Target, a response regulatory domain-containing protein from the Parcubacteria group: MSQKKILIIEDSADLADSLEDMLIFKGYHAIKASTGIAGLKIAPQEKPDLILLDLKLPDIDGYEVLRKLRMDDWGRTARVLVLTASDTTDVVPTDLDLPTEDILHKSHWGIENLAARIEGELLTKDKLK

Starting binder, a nanobody of 120 residues: QVQLQESGGGLVQAGGSLRLSCAASGSTSSIRAMGWYRQAPGKEREFVAGIMEDEPAFYADSVKGRFTISRDNDTVYLQMNSLKPEDTAVYYCAARSPKEKGEDESNLYWGQGTQVTVSS

The two are predicted to dock like this:
Amino acid sequence: MSQKKILIIEDSADLADSLEDMLIFKGYHAIKASTGIAGLKIAPQEKPDLILLDLKLPDIDGYEVLRKLRMDDWGRTARVLVLTASDTTDVVPTDLDLPTEDILHKSHWGIENLAARIEGELLTKDKLK
Amino acid sequence: QVQLQESGGGLVQAGGSLRLSCAASGSTSSIRAMGWYRQAPGKEREFVAGIMEDEPAFYADSVKGRFTISRDNDTVYLQMNSLKPEDTAVYYCAARSPKEKGEDESNLYWGQGTQVTVSS
């Protein structure tokens, strides 16, 4: 059985560690990147099954990370969930093909709800999708 | 190093309740998360419930609303209510504690397990 791999692009060490601990307990392999540039290096090398991408990063904007990821051959179809601290949704670049349901507001998503969403996103078989 | 000792397993009739305990000892100040797994005969070990500092507990879908995890210092508990025959398994305590030198994220510490049997 292949273990699903999740890349966490998040500059908050506390949040990244909490996500990592939860994902490991749920049976996933978790990889952390604390900057957008580090995430862009790791993603095509590790080819994670899902990327959790924070919009606020110390080096580049999270939307720019997604834009650059989509330029990579593998990254063009990579699964991405965006995390944001903002409760506003009015500034979403139209060129990114990012559905609003893939933008998760940290204030609305406790660790358990996020774990459930991640699990649903990783299921590709007919029994659930 | 972290050592985990489970207790509280046993035989219970369907619809009943049971409370598991797991005491951690050793380098417990470095534990970031504790939780419970279970393994039924012929099945892979599966996640049941977890608890982390400063976060709400999290559960497998199959036990939500019936099981409650809680932590008191270095002891974690699993209150299991409305038990069903399919809850029959060996229950394992687990702890995530990064190493002091060069963290190894794949390392979980495990207890020896405690048998829970739910009869109809």

The site is mostly helical, comprising target Asp17 to Gly27 along with Ile111 and Glu112. At the start, binder Arg32 and Arg96 pair with its acidic residues, while several CDR and framework side chains surround target Phe25. Numbering is sequential along each chain, not by an antibody scheme. All structures and binding effects here are computed predictions, not measurements.

Each step edits the parent sequence, meaning the best design so far.

## Step 1: Glu55Leu

Following Glu55Leu, the binder is predicted to bind less tightly. In CDR2, glutamate only grazes target Ser18 and Ile111, whereas leucine packs against both. The added contact does not explain the loss, and the edit is dropped.

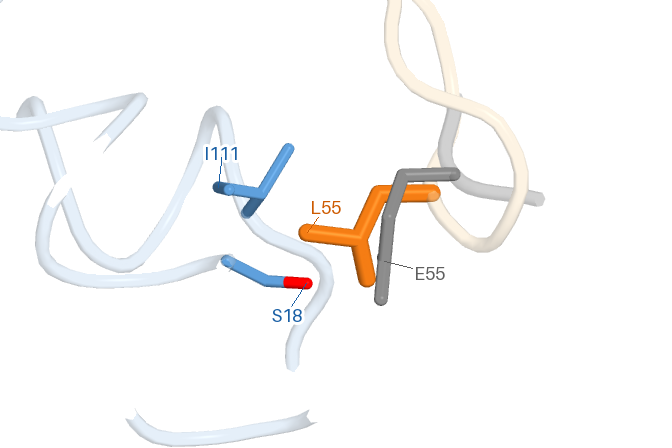
Glu55Leu beside target Ser18 and Ile111, with the old side chain gray, the new one orange and target residues blue. Dashes in these pictures mark polar contacts in a single prediction; the text follows the consensus of the predictions, so the two can differ.

## Step 2: Arg32Gln/Phe58Tyr/Leu108Ile

Following Arg32Gln/Phe58Tyr/Leu108Ile, the complex shows severely impaired predicted binding, with no reliable pose. In the parent, CDR1 Arg32 forms salt bridges with target Asp17, Glu20 and Asp21. CDR2 Phe58 and CDR3 Leu108 both pack on target Phe25. Any of the edits could be responsible, and none is kept.

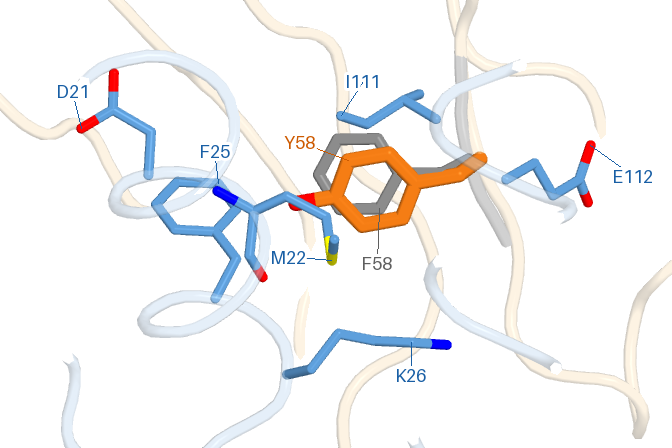
Phe58Tyr overlaid on the parent pose, near target Met22, Phe25, Ile111 and Glu112.

## Step 3: Arg32His

Consider Arg32His. Relative to the parent sequence, predicted affinity is sharply lowered, and the binder cannot be placed with confidence. Histidine is shorter and mostly uncharged, so it probably cannot replace arginine against the target's acidic patch. Arg32 stays.

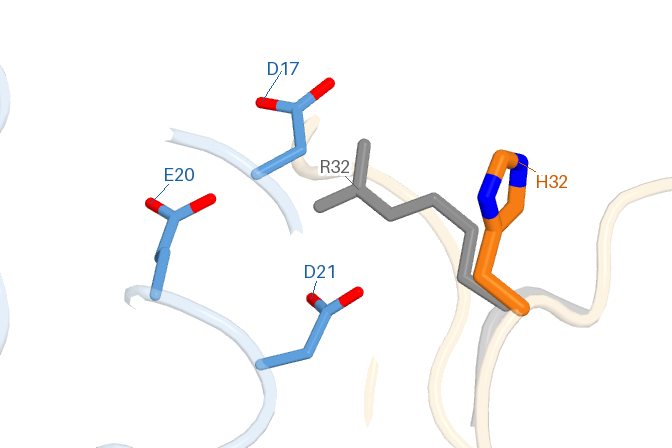
Arg32His overlaid on the parent pose, with target Asp17, Glu20 and Asp21.

## Step 4: Ala33Val/Asp54Asn/Leu108Phe

The Ala33Val/Asp54Asn/Leu108Phe variant is expected to bind more tightly, and it becomes the parent sequence. CDR1 Val33 keeps alanine's contact with target Phe25 and also reaches Asp21. Phe108, like leucine, covers target Ile24 and Phe25, while position 54 in CDR2 makes no lasting contact either way.

Binder Arg32 and Arg96 both lose their salt bridges to target Glu20. Fuller hydrophobic packing may outweigh this, but no single edit can be credited.

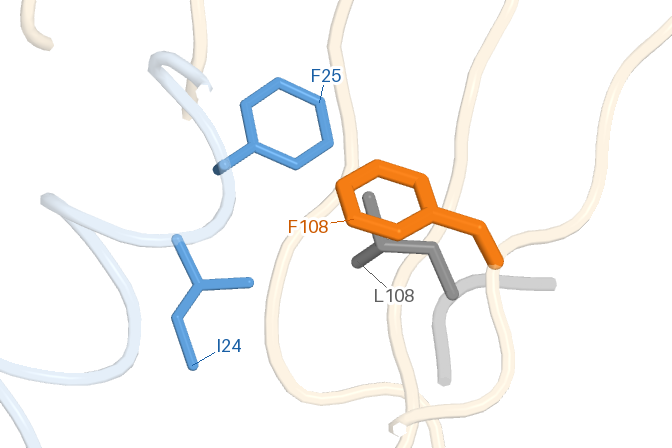
Leu108Phe against target Ile24 and Phe25.

## Step 5: Gly35Arg/Tyr59Phe/Ala94Glu

In a word, the prediction for Gly35Arg/Tyr59Phe/Ala94Glu is worse, by a wide margin. No dependable pose emerges. In the parent, CDR1 Gly35 and CDR3 Ala94 lie by target Phe25, and CDR2 Tyr59 skims target Lys26 and Glu112. Crowding the Phe25 ring with two charged side chains is a plausible but unisolated cause. All three edits are discarded.

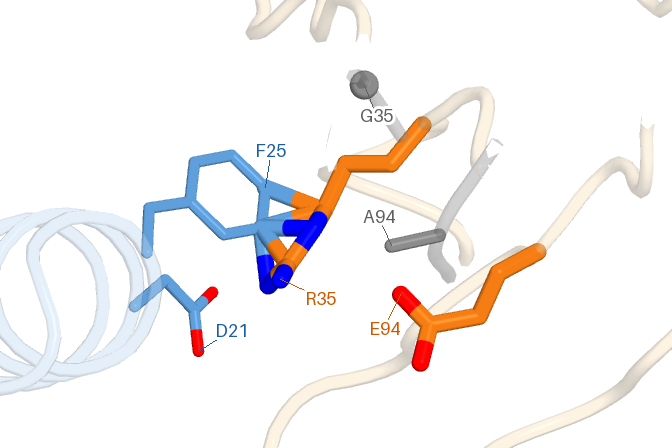
Gly35Arg and Ala94Glu near target Asp21 and Phe25.

## Step 6: Gly35Val

Following Gly35Val, the binder is predicted to bind about as tightly as the parent sequence. Valine packs on target Ile24 and the pose shifts. Binder Phe47, Met52 and Glu55 gain contacts, but binder Tyr37 loses its hydrogen bond to the target Phe25 backbone and Arg32 its salt bridge to target Asp17. These changes seem to cancel, and Gly35 stays.

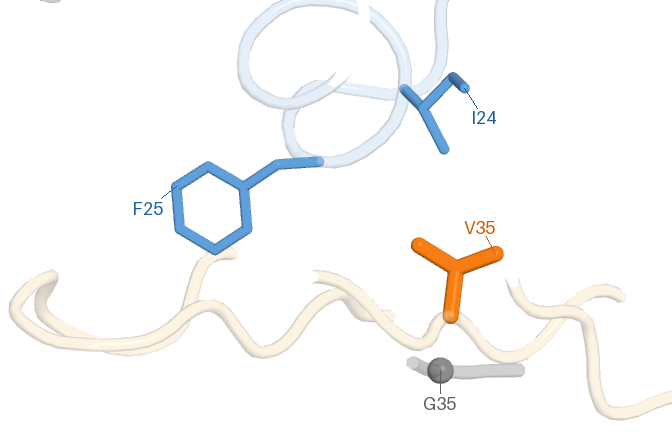
Gly35Val with target Ile24 and Phe25, the old binder overlaid on the new pose.

## Step 7: Gly50Met

Following Gly50Met, the modelled complex shows impaired binding. Glycine in CDR2 hardly meets target Phe25, while methionine packs on Met22, Phe25 and Lys26. However, binder Phe58 trades target Phe25 and Lys26 for Ile111 and Ala115, and binder Phe47 loses Lys26. Methionine appears to displace useful neighbours, and is not kept.

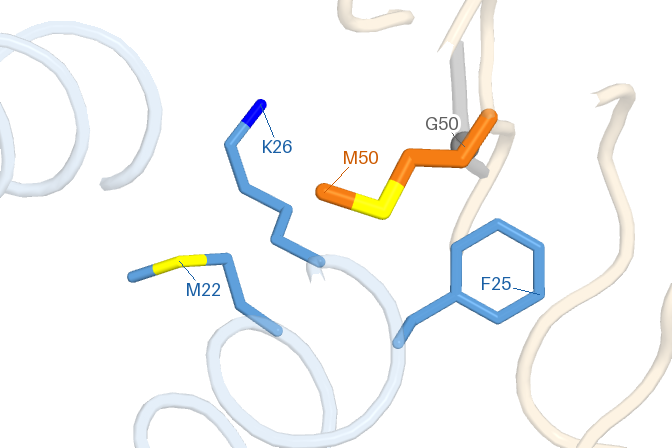
Gly50Met among target Met22, Phe25 and Lys26.

## Step 8: Tyr59Glu

Consider Tyr59Glu. Predicted affinity is neither raised nor lowered. Both side chains only brush the target. The salt bridges from binder Lys64 to target Glu112 and from binder Arg32 to target Asp17 disappear, suggesting that neither is essential. The parent sequence stands.

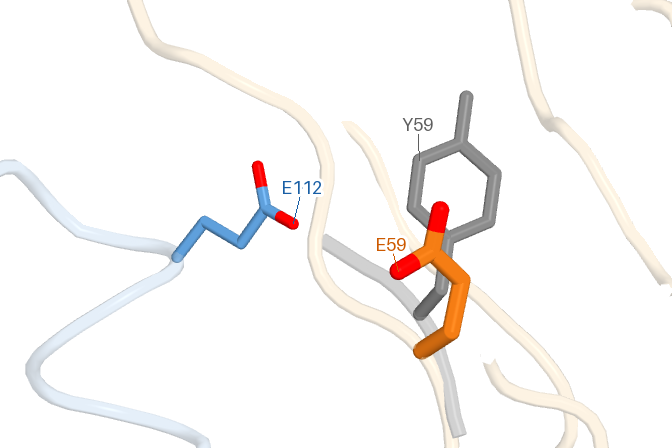
Tyr59Glu near target Glu112.

## Step 9: Glu55Ala

The Glu55Ala variant should, by prediction, bind about as well as the parent sequence. Glu55 now hydrogen-bonds to target Ser18, and alanine makes no persistent contact, so that bond seems to add little. Leucine's earlier penalty may reflect its bulk more than the missing acid, although the parent differed. Glu55 stays.

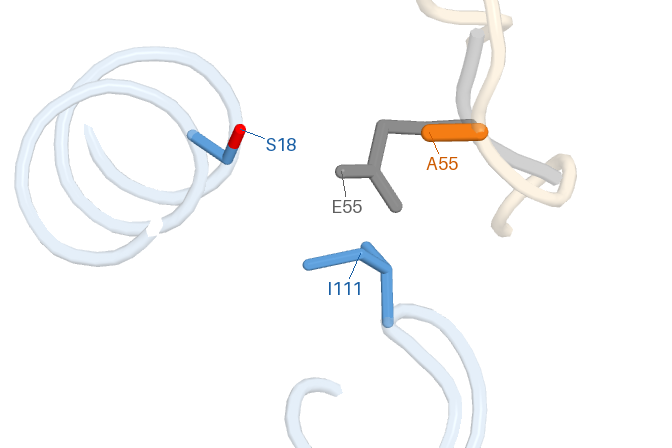
Glu55Ala beside target Ser18 and Ile111.

## Step 10: Val33Phe/Arg96Met/Phe108Val

Summed up briefly, the prediction for Val33Phe/Arg96Met/Phe108Val is much worse, with no trustworthy pose. The edits enlarge a side chain by target Asp21 and Phe25, remove CDR3's salt bridge to Asp21, and shrink the cover over Ile24 and Phe25. Their effects cannot be separated, and none is carried forward.

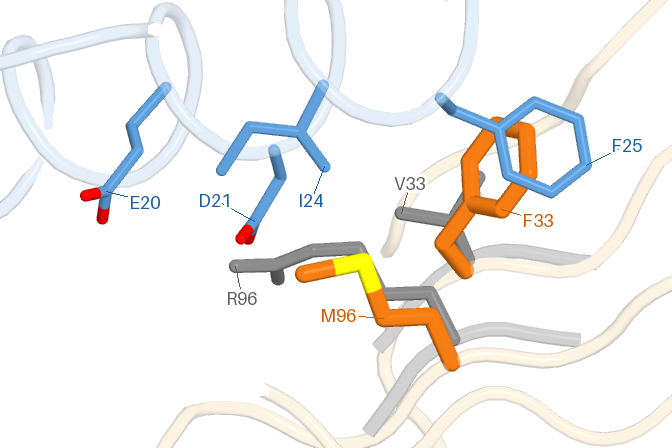
Arg96Met and Val33Phe overlaid on the parent pose, with target Asp21, Ile24 and Phe25.

## Step 11: Val33Lys

Following Val33Lys, the binder is predicted to bind far less tightly, and its placement becomes uncertain. Target Asp21 offers an opposite charge, but valine also packs on target Phe25. A long, charged side chain probably fits poorly beside that ring. Val33 stays.

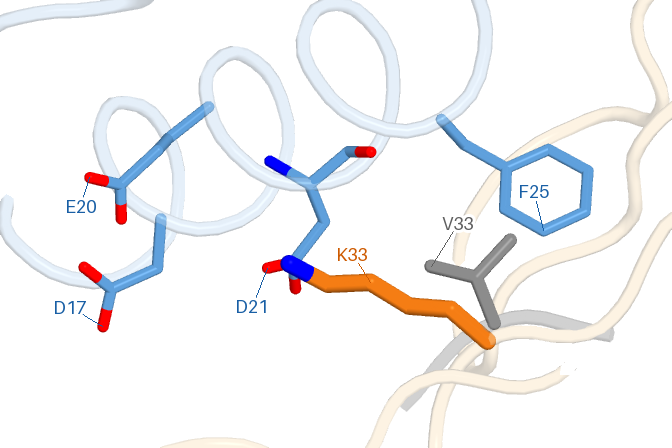
Val33Lys overlaid on the parent pose, near target Asp17, Glu20, Asp21 and Phe25.

## Step 12: Arg96Leu

Following Arg96Leu, the complex shows improved predicted binding, and this becomes the parent sequence. Leucine gives up the salt bridge to target Asp21 but still packs on Asp21 and Ile24, and adds Phe25. Binder Tyr37 gains a hydrogen bond to the target Gly27 backbone. Compact hydrophobic packing seems worth more here than charge pairing.

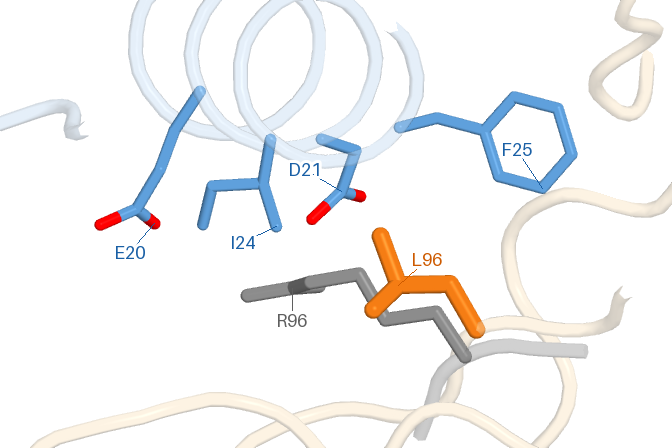
Arg96Leu with target Glu20, Asp21, Ile24 and Phe25.

## Step 13: Met52Leu

Consider Met52Leu. Computed affinity is essentially unchanged. This CDR2 position keeps target Ile111 and swaps Met22 for Ser18, while binder Tyr37 loses its bond to target Gly27. Either hydrophobic side chain appears adequate, and Met52 stays.

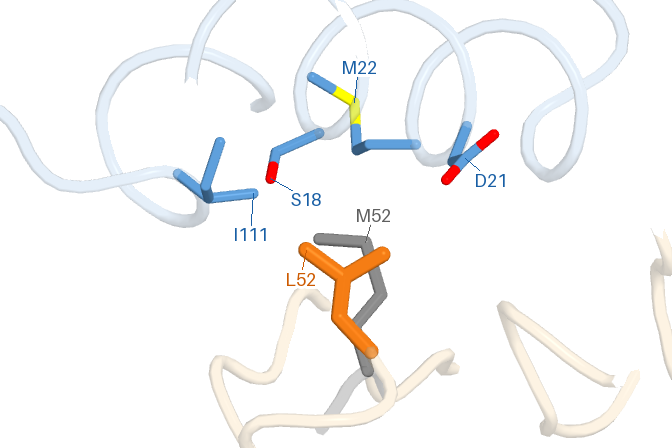
Met52Leu among target Ser18, Asp21, Met22 and Ile111.

## Step 14: Val33Asn/Met52Val/Ala94Ile

The Val33Asn/Met52Val/Ala94Ile variant is expected to bind much less tightly than the parent sequence, and yields no convincing pose. Asn33 adds polarity and Ile94 adds bulk where the parent meets target Phe25. Val52 may be too short to reach target Met22 and Ile111. The cause is unresolved, and the set is dropped.

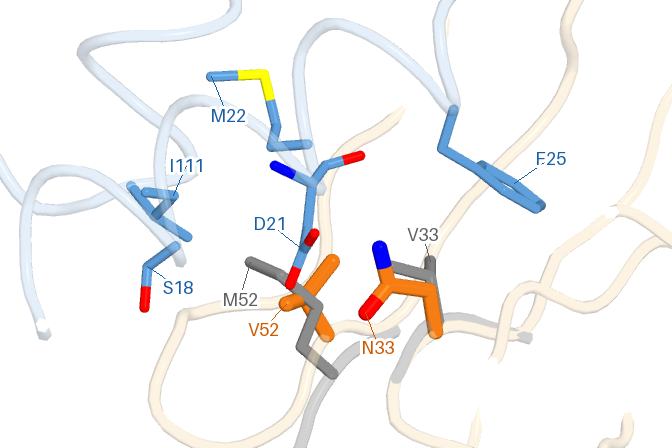
Val33Asn and Met52Val overlaid on the parent pose, with target Asp21, Met22, Phe25 and Ile111.

## Step 15: Pro56Ile

In a word, the prediction for Pro56Ile is better, and the edit joins the parent sequence. Proline in CDR2 scarcely reaches target Ile111 and Glu112, whereas isoleucine packs on both. Binder Met52 moves from target Ile111 to Ser18, and binder Tyr37 loses its packing on target Phe25 and its bond to Gly27. Better cover of this hydrophobic edge probably outweighs those losses.

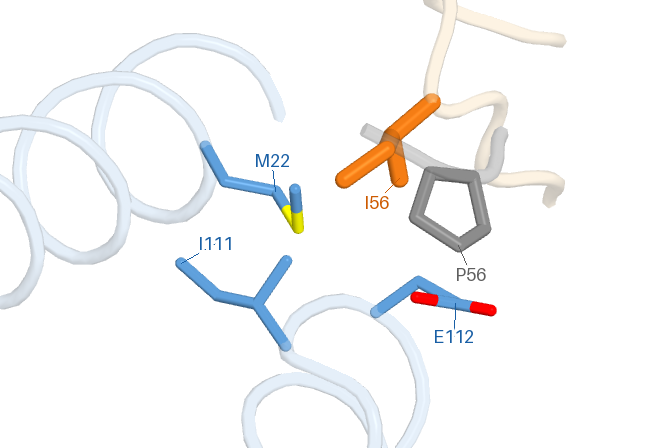
Pro56Ile near target Met22, Ile111 and Glu112.

## Step 16: Ser106Pro

Following Ser106Pro, the binder is predicted to bind about as tightly as before. Both residues in this CDR3 position only graze target Ile24, so the interface changes little. Ser106 stays.

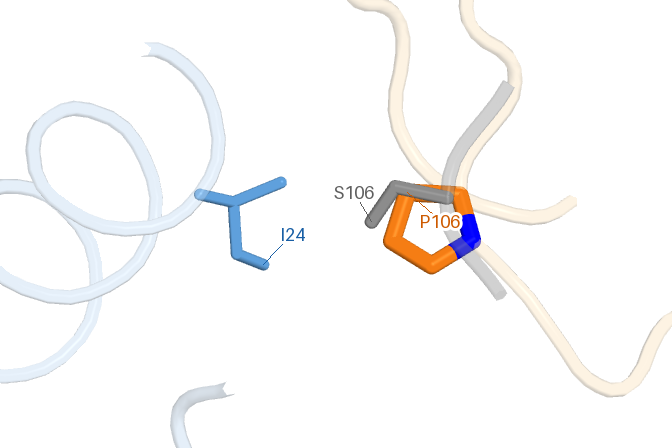
Ser106Pro near target Ile24.

## Step 17: Lys99Arg

Following Lys99Arg, the modelled complex shows essentially unchanged binding. The CDR3 lysine has no stable target contact, and arginine just brushes target Glu20 without forming a salt bridge. The edit is not kept.

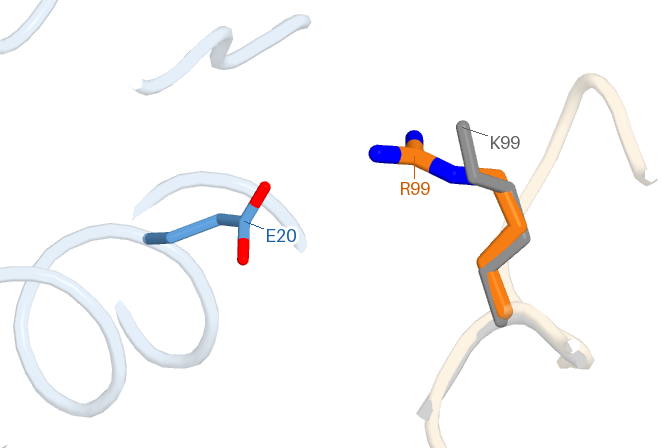
Lys99Arg near target Glu20.

## Step 18: Gly102Pro

Consider Gly102Pro. Predicted affinity stays about level with the parent sequence. Neither residue makes steady contact with the target, and any stiffening of CDR3 brings no evident benefit. Gly102 stays.

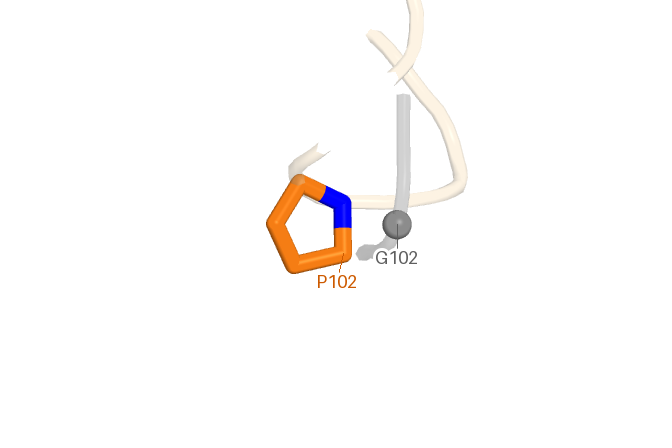
Gly102Pro, with no target residue close enough to draw.

## The resulting design

The best design carries Ala33Val/Asp54Asn/Pro56Ile/Arg96Leu/Leu108Phe. It has a confidently modelled interface and is predicted to bind far better than the starting binder.

Final sequence: QVQLQESGGGLVQAGGSLRLSCAASGSTSSIRVMGWYRQAPGKEREFVAGIMENEIAFYADSVKGRFTISRDNDTVYLQMNSLKPEDTAVYYCAALSPKEKGEDESNFYWGQGTQVTVSS

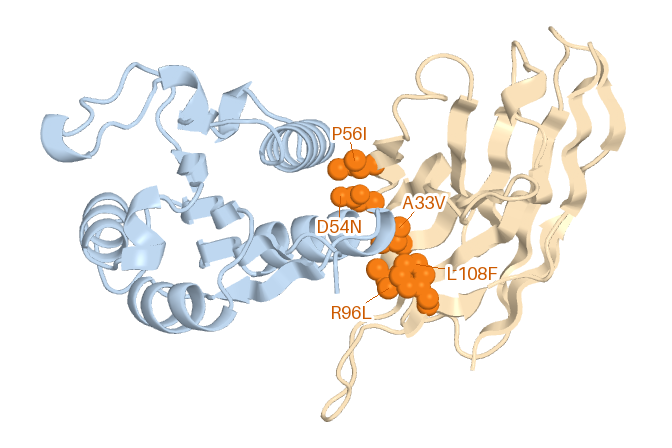
The whole final complex, target pale blue and binder pale orange, with side chains changed from the start as orange spheres.

## What the target wants

The predictions favor a close hydrophobic fit around target Phe25, supplied by binder Val33, Phe47, Phe58, Ala94, Leu96 and Phe108, with Tyr37 hydrogen-bonding to its backbone. Leu96 and Phe108 also cover target Ile24. In CDR2, they favor isoleucine at 56 against target Ile111 and Glu112, and accept methionine or leucine at 52.

Charge is favored selectively. Arginine suits binder position 32, paired with target Asp21, while leucine does better than arginine at 96. The predictions disfavor histidine at 32, lysine at 33, methionine at 50 and leucine at 55, so extra contact alone is no guide. Combinations that put charged or bulky side chains at 35 or 94 also fare badly, though the blame there is uncertain. The edits tried at peripheral positions 99, 102 and 106 offer no predicted gain.